# A minibinder for a phosphoribosyltransferase domain-containing protein

The target is a phosphoribosyltransferase domain-containing protein from an unclassified Pseudonocardia.

Target sequence: MGAIFGTLQRGAGICEACAGPASAALCDTCAGHRRTFGVERLADHVVPLSYAVKGQQSGHHMHGYKGDRGSSADNLRDVKFLARGAAFLHRNCIIATVGRPWAAVTFVCSATRPGTQHPVSLLGDQVVIYDDPSVLKFQIKTGPSIEVDRRDGPLPDRFVIPDRWTDRVHGKHVLVVDDTWVAGRNSQSVSIALKDAGASEVTVVCVARWLDRYYDGHGALIDSLPDLFDPLLCPVTGGACPS

Starting minibinder: MSRKEELEAEERRLRAEANEVKDKVWEAKNKVKDPLAGKVLILMYDSLSEGYPLPIEISVKRVVEENPSLEPIVREYLKVMDDFEDYRRKVRNQ

Nothing here was tested at the bench: all structures and effects on binding are computed predictions.

## The helices and their connecting loop

What do Leu36Phe, Pro53Val and Arg62Met do to the starting binder, our first reference? Leu36 (helix 2) and Arg62 (helix 3) rest against the target's Leu232, and Arg62 forms a salt bridge with its Asp230. Pro53, in the loop between these helices, grazes target Phe81.

Prediction: The variant is a poorer predicted binder, and the reference stays. No reliable pose emerges. Added bulk, altered loop geometry or the lost charge could each contribute.

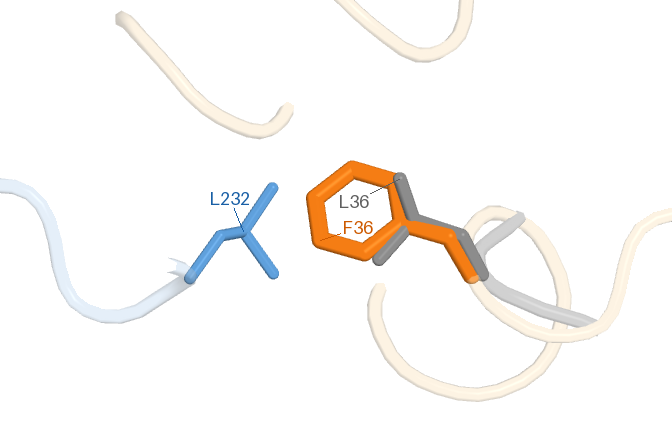
Leu36Phe overlaid on the reference pose near Leu232, with the old side chain gray, the new one orange and target residues blue. Throughout, dashed lines are the polar contacts of just the one model drawn; the text goes by what most predictions agree on, which may be fewer bonds.

What follows from Glu71Ala? The binder's Glu71 sits on helix 4 and has no steady contact with the target.

Prediction: The variant is about as good a predicted binder as the reference, which is retained. Alanine makes no steady contact either, so this side chain probably matters little to the interface.

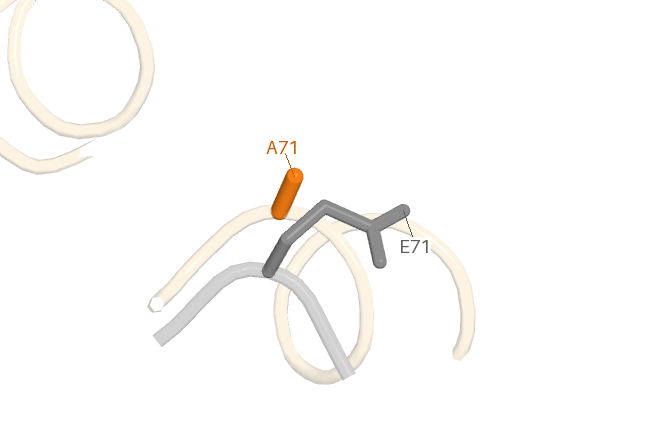
Glu71Ala, with no target residue near enough to draw.

How do Tyr52Trp, Ile58Leu and Tyr87Asn fare together? In the loop, Tyr52 lies against the target's Arg77 and Phe81 and hydrogen-bonds to its Asp78. Ile58 on helix 3 meets target Leu228 and Asp230, while Tyr87 on helix 4 makes no lasting contact.

Prediction: This is a better predicted binder, and it becomes the reference. Trp52 keeps tyrosine's contacts, including the hydrogen bond, and also packs against target Asp74 and Asp78. Leu58 keeps the same partners, and Asn87 has none. The larger indole ring, which covers more surface while still offering a hydrogen-bond donor, is a plausible cause, though its effect is not isolated.

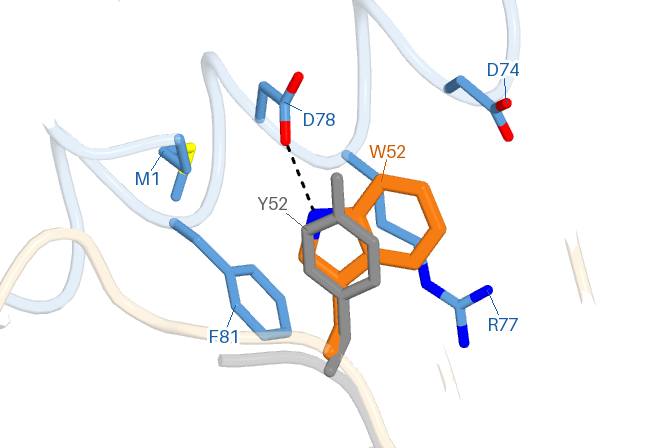
Tyr52Trp beside target Asp74, Arg77, Asp78 and Phe81.

What is the effect of Pro55Ser? This loop proline nestles among the target's Met1, Leu82 and Phe229.

Prediction: A poorer predicted binder results, so proline stays. Serine only brushes target Gly2. Binder residues Val40, Ile56 and Glu57 gain contacts, but Trp52 loses target Asp74 and its hydrogen bond to Asp78. Proline probably both fills a nonpolar patch and holds the loop in shape.

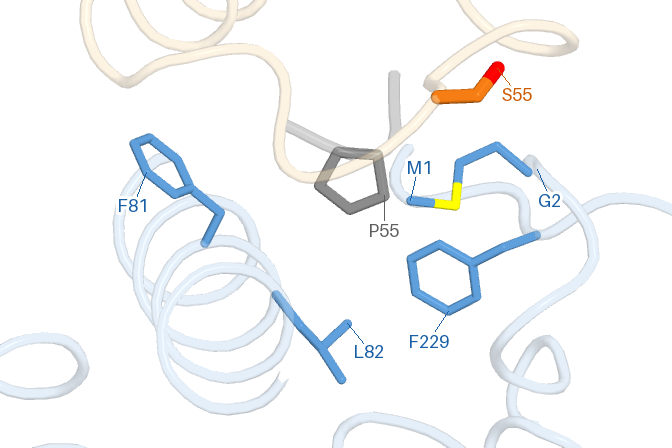
Pro55Ser near target Met1, Gly2, Leu82 and Phe229.

What about Leu36Thr? The binder's leucine on helix 2 leans on the target's Leu232.

Prediction: Threonine gives a better predicted binder and is carried forward. It still touches target Leu232. A smaller, more polar side chain may suit this spot, but the contacts do not explain the gain.

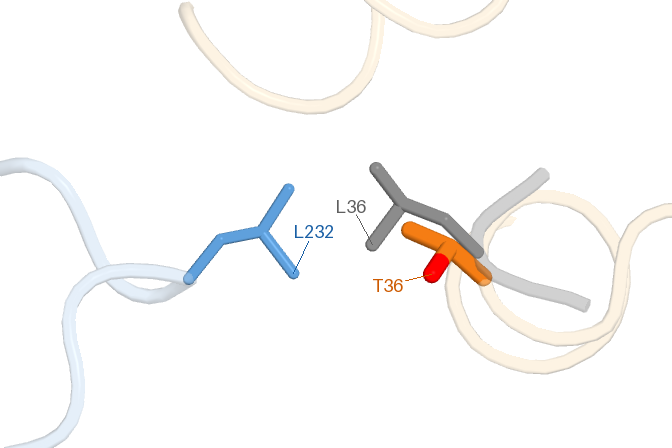
Leu36Thr next to target Leu232.

## Helix 2 and its neighbours

How does the binder respond to Ile42Val, Trp52Tyr and Leu58Asn? Ile42 on helix 2 packs against the target's Phe88. Trp52 covers target Asp74, Arg77, Asp78 and Phe81, and Leu58 meets target Leu228 and Asp230.

Prediction: The variant is a much poorer predicted binder, has no dependable pose and is dropped. All three side chains shrink, and position 58 turns polar, so lost nonpolar packing is a likely cause. Tyrosine alone seems an insufficient explanation, since the starting design docks with it.

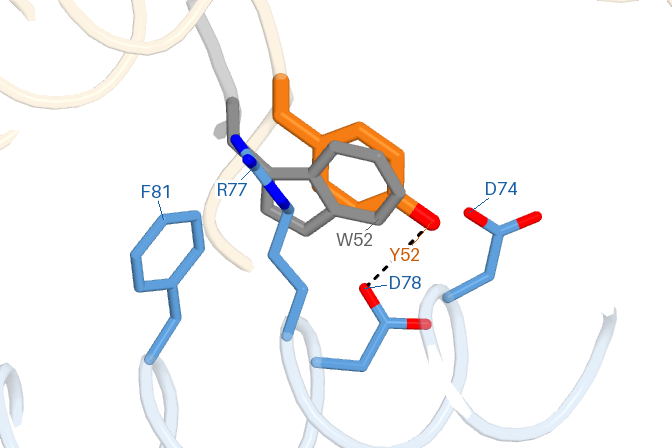
Trp52Tyr beside target Asp74, Arg77, Asp78 and Phe81.

What happens with Leu43Ile, Glu50Thr and Arg62Tyr? On helix 2, Leu43 touches the target's Phe88 and Leu89. Glu50 lies against target Phe81 and holds its Arg77 through a salt bridge and a backbone hydrogen bond. Arg62 pairs with target Asp230.

Prediction: These make a far poorer predicted binder, and the reference stands. The model cannot place the variant with confidence. Removing both salt-bridging charges while putting beta-branched residues into a helix may be too much, though the individual costs are unknown.

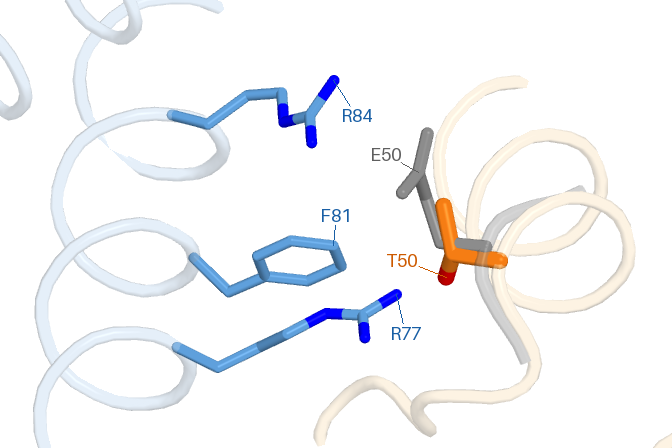
Glu50Thr overlaid on the reference pose near target Arg77, Phe81 and Arg84.

## Around the target's Phe81

What comes of Pro55Glu, Glu57Leu and Arg62Ser? Pro55 sits among the target's Met1, Leu82 and Phe229. On helix 3, Glu57 grazes target Met1 and Gly2, and Arg62 bridges to its Asp230.

Prediction: The combination is a much poorer predicted binder and is set aside. The pose shifts: Glu55 meets target Ile4, Leu57 meets Phe81, and Ser62 only skims Leu232. The binder's Glu50 loses its hold on target Arg77, which now has the binder's like-charged Arg88 nearby. A charge in proline's nonpolar niche may help drive the shift.

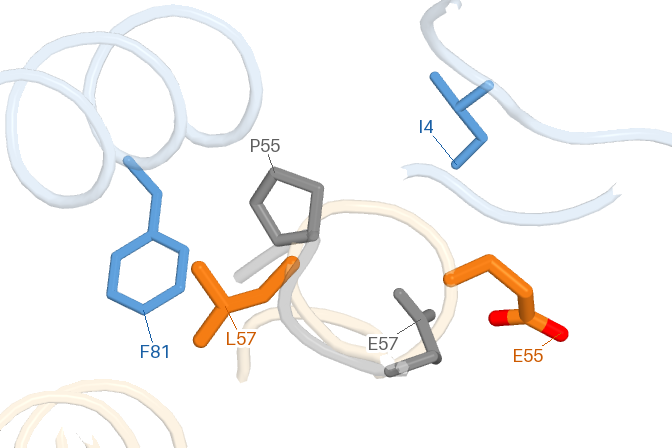
Pro55Glu and Glu57Leu with target Ile4 and Phe81, the old binder overlaid on the new pose.

How does Leu54Arg compare? This loop leucine packs against the ring of the target's Phe81.

Prediction: Arginine makes a poorer predicted binder, so leucine remains. Arg54 leaves target Phe81 and only grazes Met1. Again the binder's Glu50 lets go of target Arg77, and the binder's Arg88 approaches that positive charge. A long, charged side chain seems ill suited to this nonpolar contact.

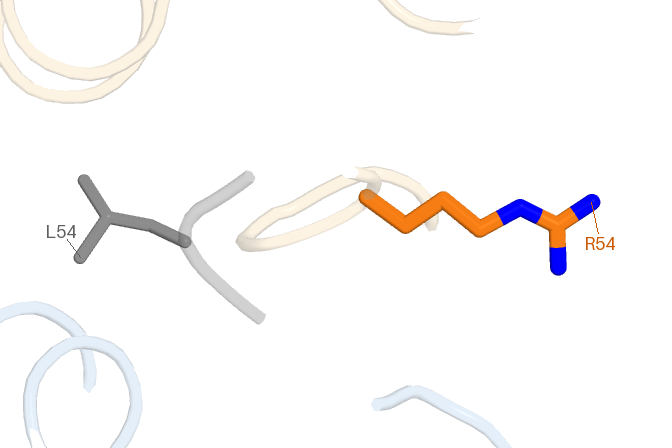
Leu54Arg, the old binder overlaid on the new pose, with no target residue near enough to draw.

What does Pro55Val do? The proline's partners are still the target's Met1, Leu82 and Phe229.

Prediction: The variant is a poorer predicted binder and is not kept. Valine trades those partners for target Phe81. Some contacts appear elsewhere, but the binder's Asp46 loses its hydrogen bond to target Tyr130, and Glu50 parts from target Arg77 and Phe81. Since both serine and nonpolar valine fall short, proline's ring and backbone restraint probably matter.

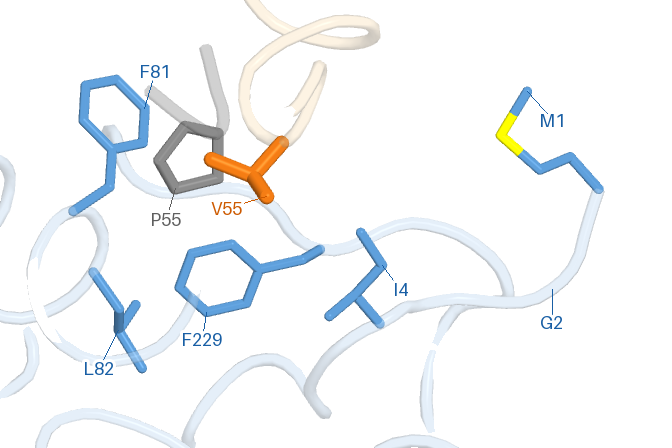
Pro55Val among target Met1, Phe81, Leu82 and Phe229.

What changes with Asp46Asn? On helix 2, Asp46 forms a salt bridge with the target's Arg84 and a hydrogen bond with its Tyr130.

Prediction: The amide version is a poorer predicted binder, and aspartate stays. Asn46 keeps the hydrogen bond but loses the salt bridge. As the side chains are nearly the same shape, the missing negative charge is the likely reason.

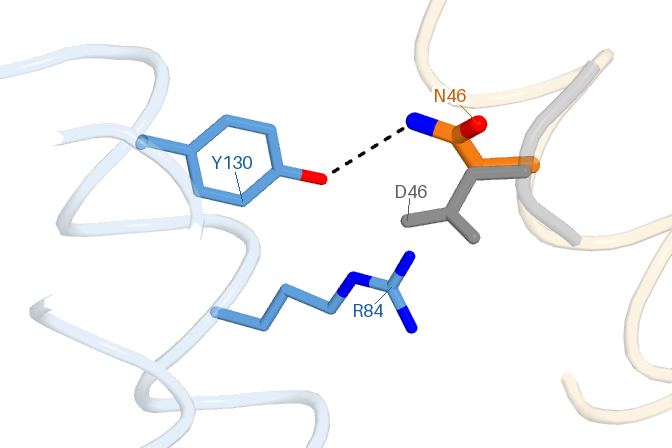
Asp46Asn with target Arg84 and Tyr130.

And Leu54Glu? It replaces the loop leucine that rests on the target's Phe81.

Prediction: Glutamate yields a far poorer predicted binder, with no trustworthy pose, and is discarded. Burying a carboxylate against an aromatic face is costly. Together with the arginine result, this suggests that the position disfavors either charge.

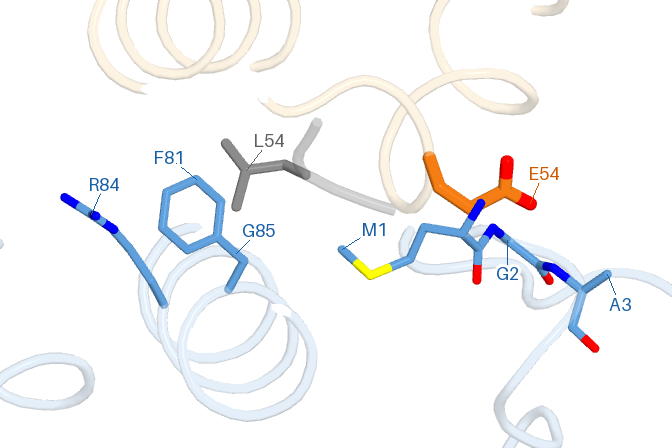
Leu54Glu overlaid on the reference pose near target Phe81, Arg84 and Gly85.

Where do Lys39Ile, Leu54Thr and Pro55Tyr lead? Lys39 on helix 2 lies across the target's Phe88 and Leu89. Leu54 touches target Phe81, and Pro55 touches its Met1, Leu82 and Phe229.

Prediction: The result is a much poorer predicted binder, leaving the reference unchanged. Its placement is uncertain. Threonine offers less nonpolar surface, tyrosine may crowd proline's niche, and isoleucine lacks lysine's reach, but their effects cannot be separated.

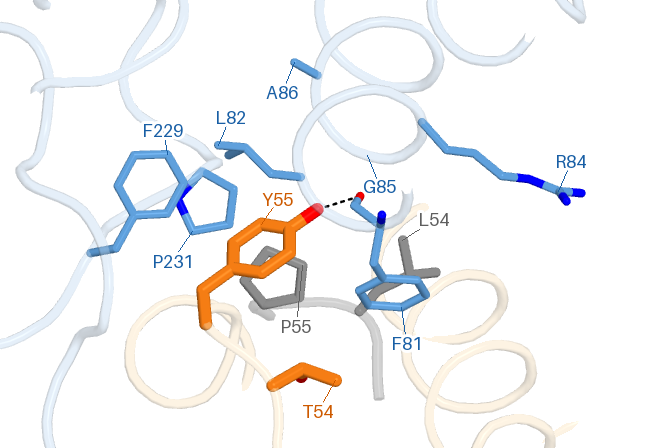
Pro55Tyr and Leu54Thr near target Phe81, Leu82, Phe229 and Pro231.

What is the outcome of Leu54Ile? Here the leucine against the target's Phe81 gives way to its isomer.

Prediction: This variant is a better predicted binder and takes over as the reference. Ile54 keeps the contact with target Phe81, and the binder's Leu43 now also reaches target Gly85. Isoleucine preserves the nonpolar character that arginine and glutamate lack, and its branching may let helix 2 settle closer.

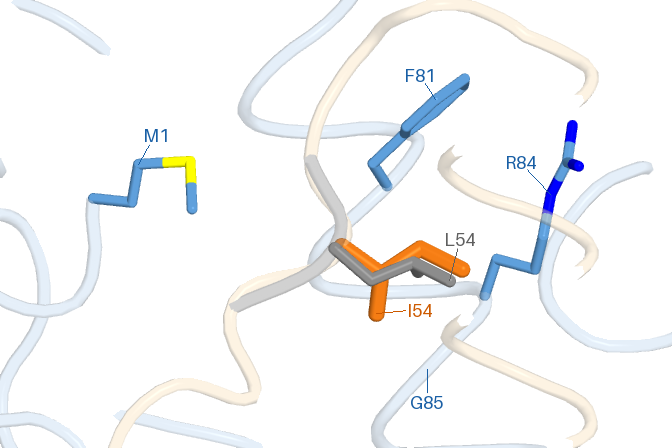
Leu54Ile beside target Met1, Phe81, Arg84 and Gly85.

## The edges and middle of the interface

How do Asn19Asp, Ser59Ala and Arg62Lys play out? Asn19 on helix 1 has no steady target contact. On helix 3, Ser59 touches the target's Leu232, and Arg62 pairs with its Asp230.

Prediction: Together they make a better predicted binder, the new reference. Ala59 packs against target Pro231 as well as Leu232. Lys62 rests on Leu232 without the salt bridge, and Asp19 has no steady partner. The binder's Pro55 exchanges target Phe229 for Phe81. Alanine may suit this nonpolar patch and favor the helix, but credit cannot be assigned. The bridge to Asp230 appears dispensable here.

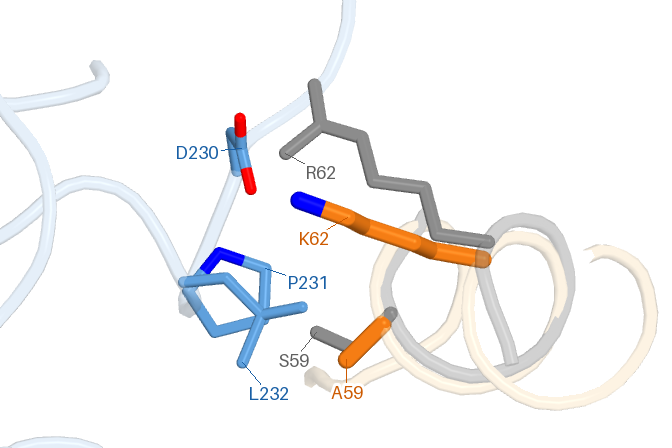
Ser59Ala and Arg62Lys near target Asp230, Pro231 and Leu232.

What do Ile42Val, Ile56His and Arg92His bring? Ile42 touches the target's Phe88, and Ile56 in the loop touches its Pro231. Arg92 on helix 4 forms a salt bridge with target Asp74.

Prediction: The variant is a far poorer predicted binder and goes no further. Val42 and His56 keep their partners and add target Tyr130 and Phe229, respectively. His92 makes no steady contact, and the binder's Pro53 leaves target Met1. The lost salt bridge may contribute, as may the more polar residue at 56.

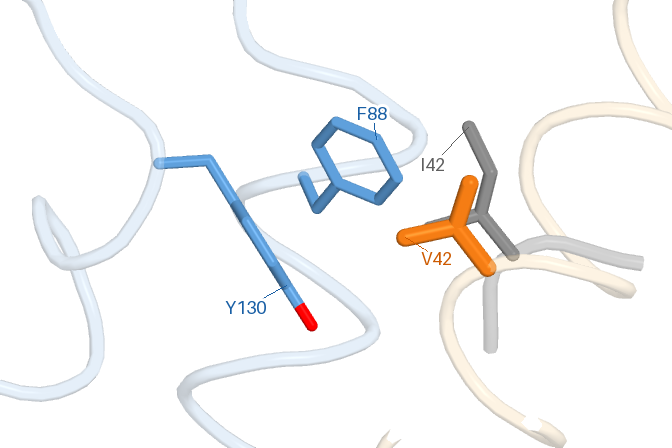
Ile42Val with target Phe88 and Tyr130.

What about Glu50Gln, Ile54Glu and Arg92Asn? Glu50 and Ile54 both pack against the target's Phe81. Glu50 now pairs with target Arg84, and Arg92 with its Asp74.

Prediction: A much poorer predicted binder emerges, so the reference holds. Gln50 and Asn92 lose their salt bridges and only skim the target. Glu54 moves to target Met1, while the binder's Ser47 and Ile56 meet Phe81. Glutamate at 54 is costly on its own in an earlier variant, and the lost charge pairs probably add to the penalty.

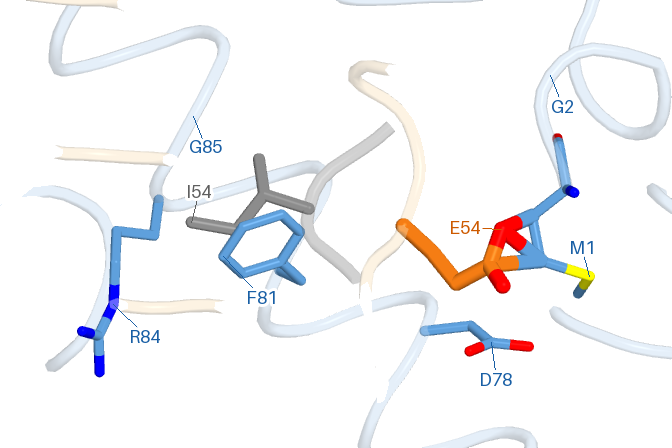
Ile54Glu near target Met1, Phe81 and Arg84.

How do Leu43Phe, Pro53Ser and Pro55Glu compare with the reference? Leu43 fits against the target's Gly85, Phe88 and Leu89. Pro53 touches target Met1, and Pro55 its Phe81 and Leu82.

Prediction: This is a far poorer predicted binder, with no convincing pose, and it is not adopted. Phenylalanine may be too large for the space by target Gly85, and removing both prolines probably loosens the loop.

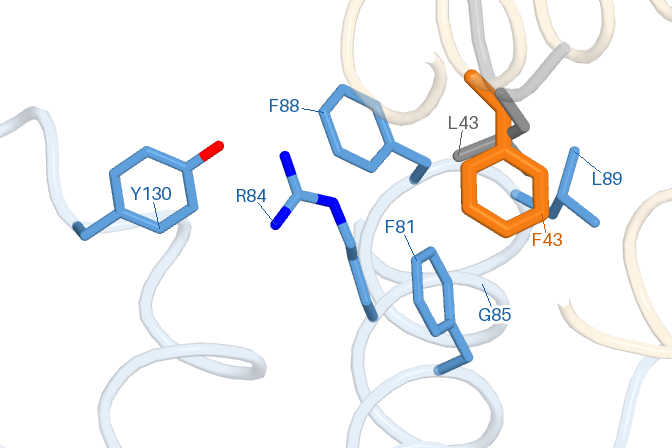
Leu43Phe among target Gly85, Phe88 and Leu89.

## What this target wants from a binder

The best design overall carries Asn19Asp, Leu36Thr, Tyr52Trp, Leu54Ile, Ile58Leu, Ser59Ala, Arg62Lys and Tyr87Asn. It is a far better predicted binder than the starting design, and its interface is modelled with confidence.

Final minibinder: MSRKEELEAEERRLRAEADEVKDKVWEAKNKVKDPTAGKVLILMYDSLSEGWPIPIELAVKKVVEENPSLEPIVREYLKVMDDFEDNRRKVRNQ

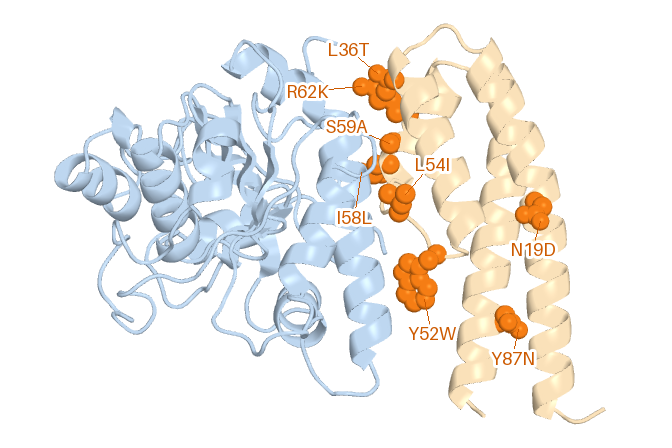
The final complex, with the target pale blue, the binder pale orange and side chains that differ from the start as orange spheres.

The predictions favor a firm, nonpolar binder loop around the target's Phe81: isoleucine at 54, proline at 55 and, on less direct evidence, tryptophan at 52 reaching toward target Asp74 and Asp78.

On helix 2, they favor threonine over leucine at 36 and a negative charge at 46, facing target Arg84 and Tyr130. The best design also keeps Lys39, Ile42 and Leu43 against target Phe88, along with salt bridges from Glu50 to target Arg84 and from Arg92 to target Asp74. On helix 3, Leu58, Ala59 and Lys62 offer nonpolar surface to the target's stretch from Leu228 to Leu232. These residues are varied only in combinations, so their individual worth is less certain.

The clearest things to avoid, by these predictions, are a charge at binder position 54, replacing Pro55 and neutralizing Asp46. New contacts alone are no guide, since several poorer predicted binders gain some while giving up established packing and salt bridges.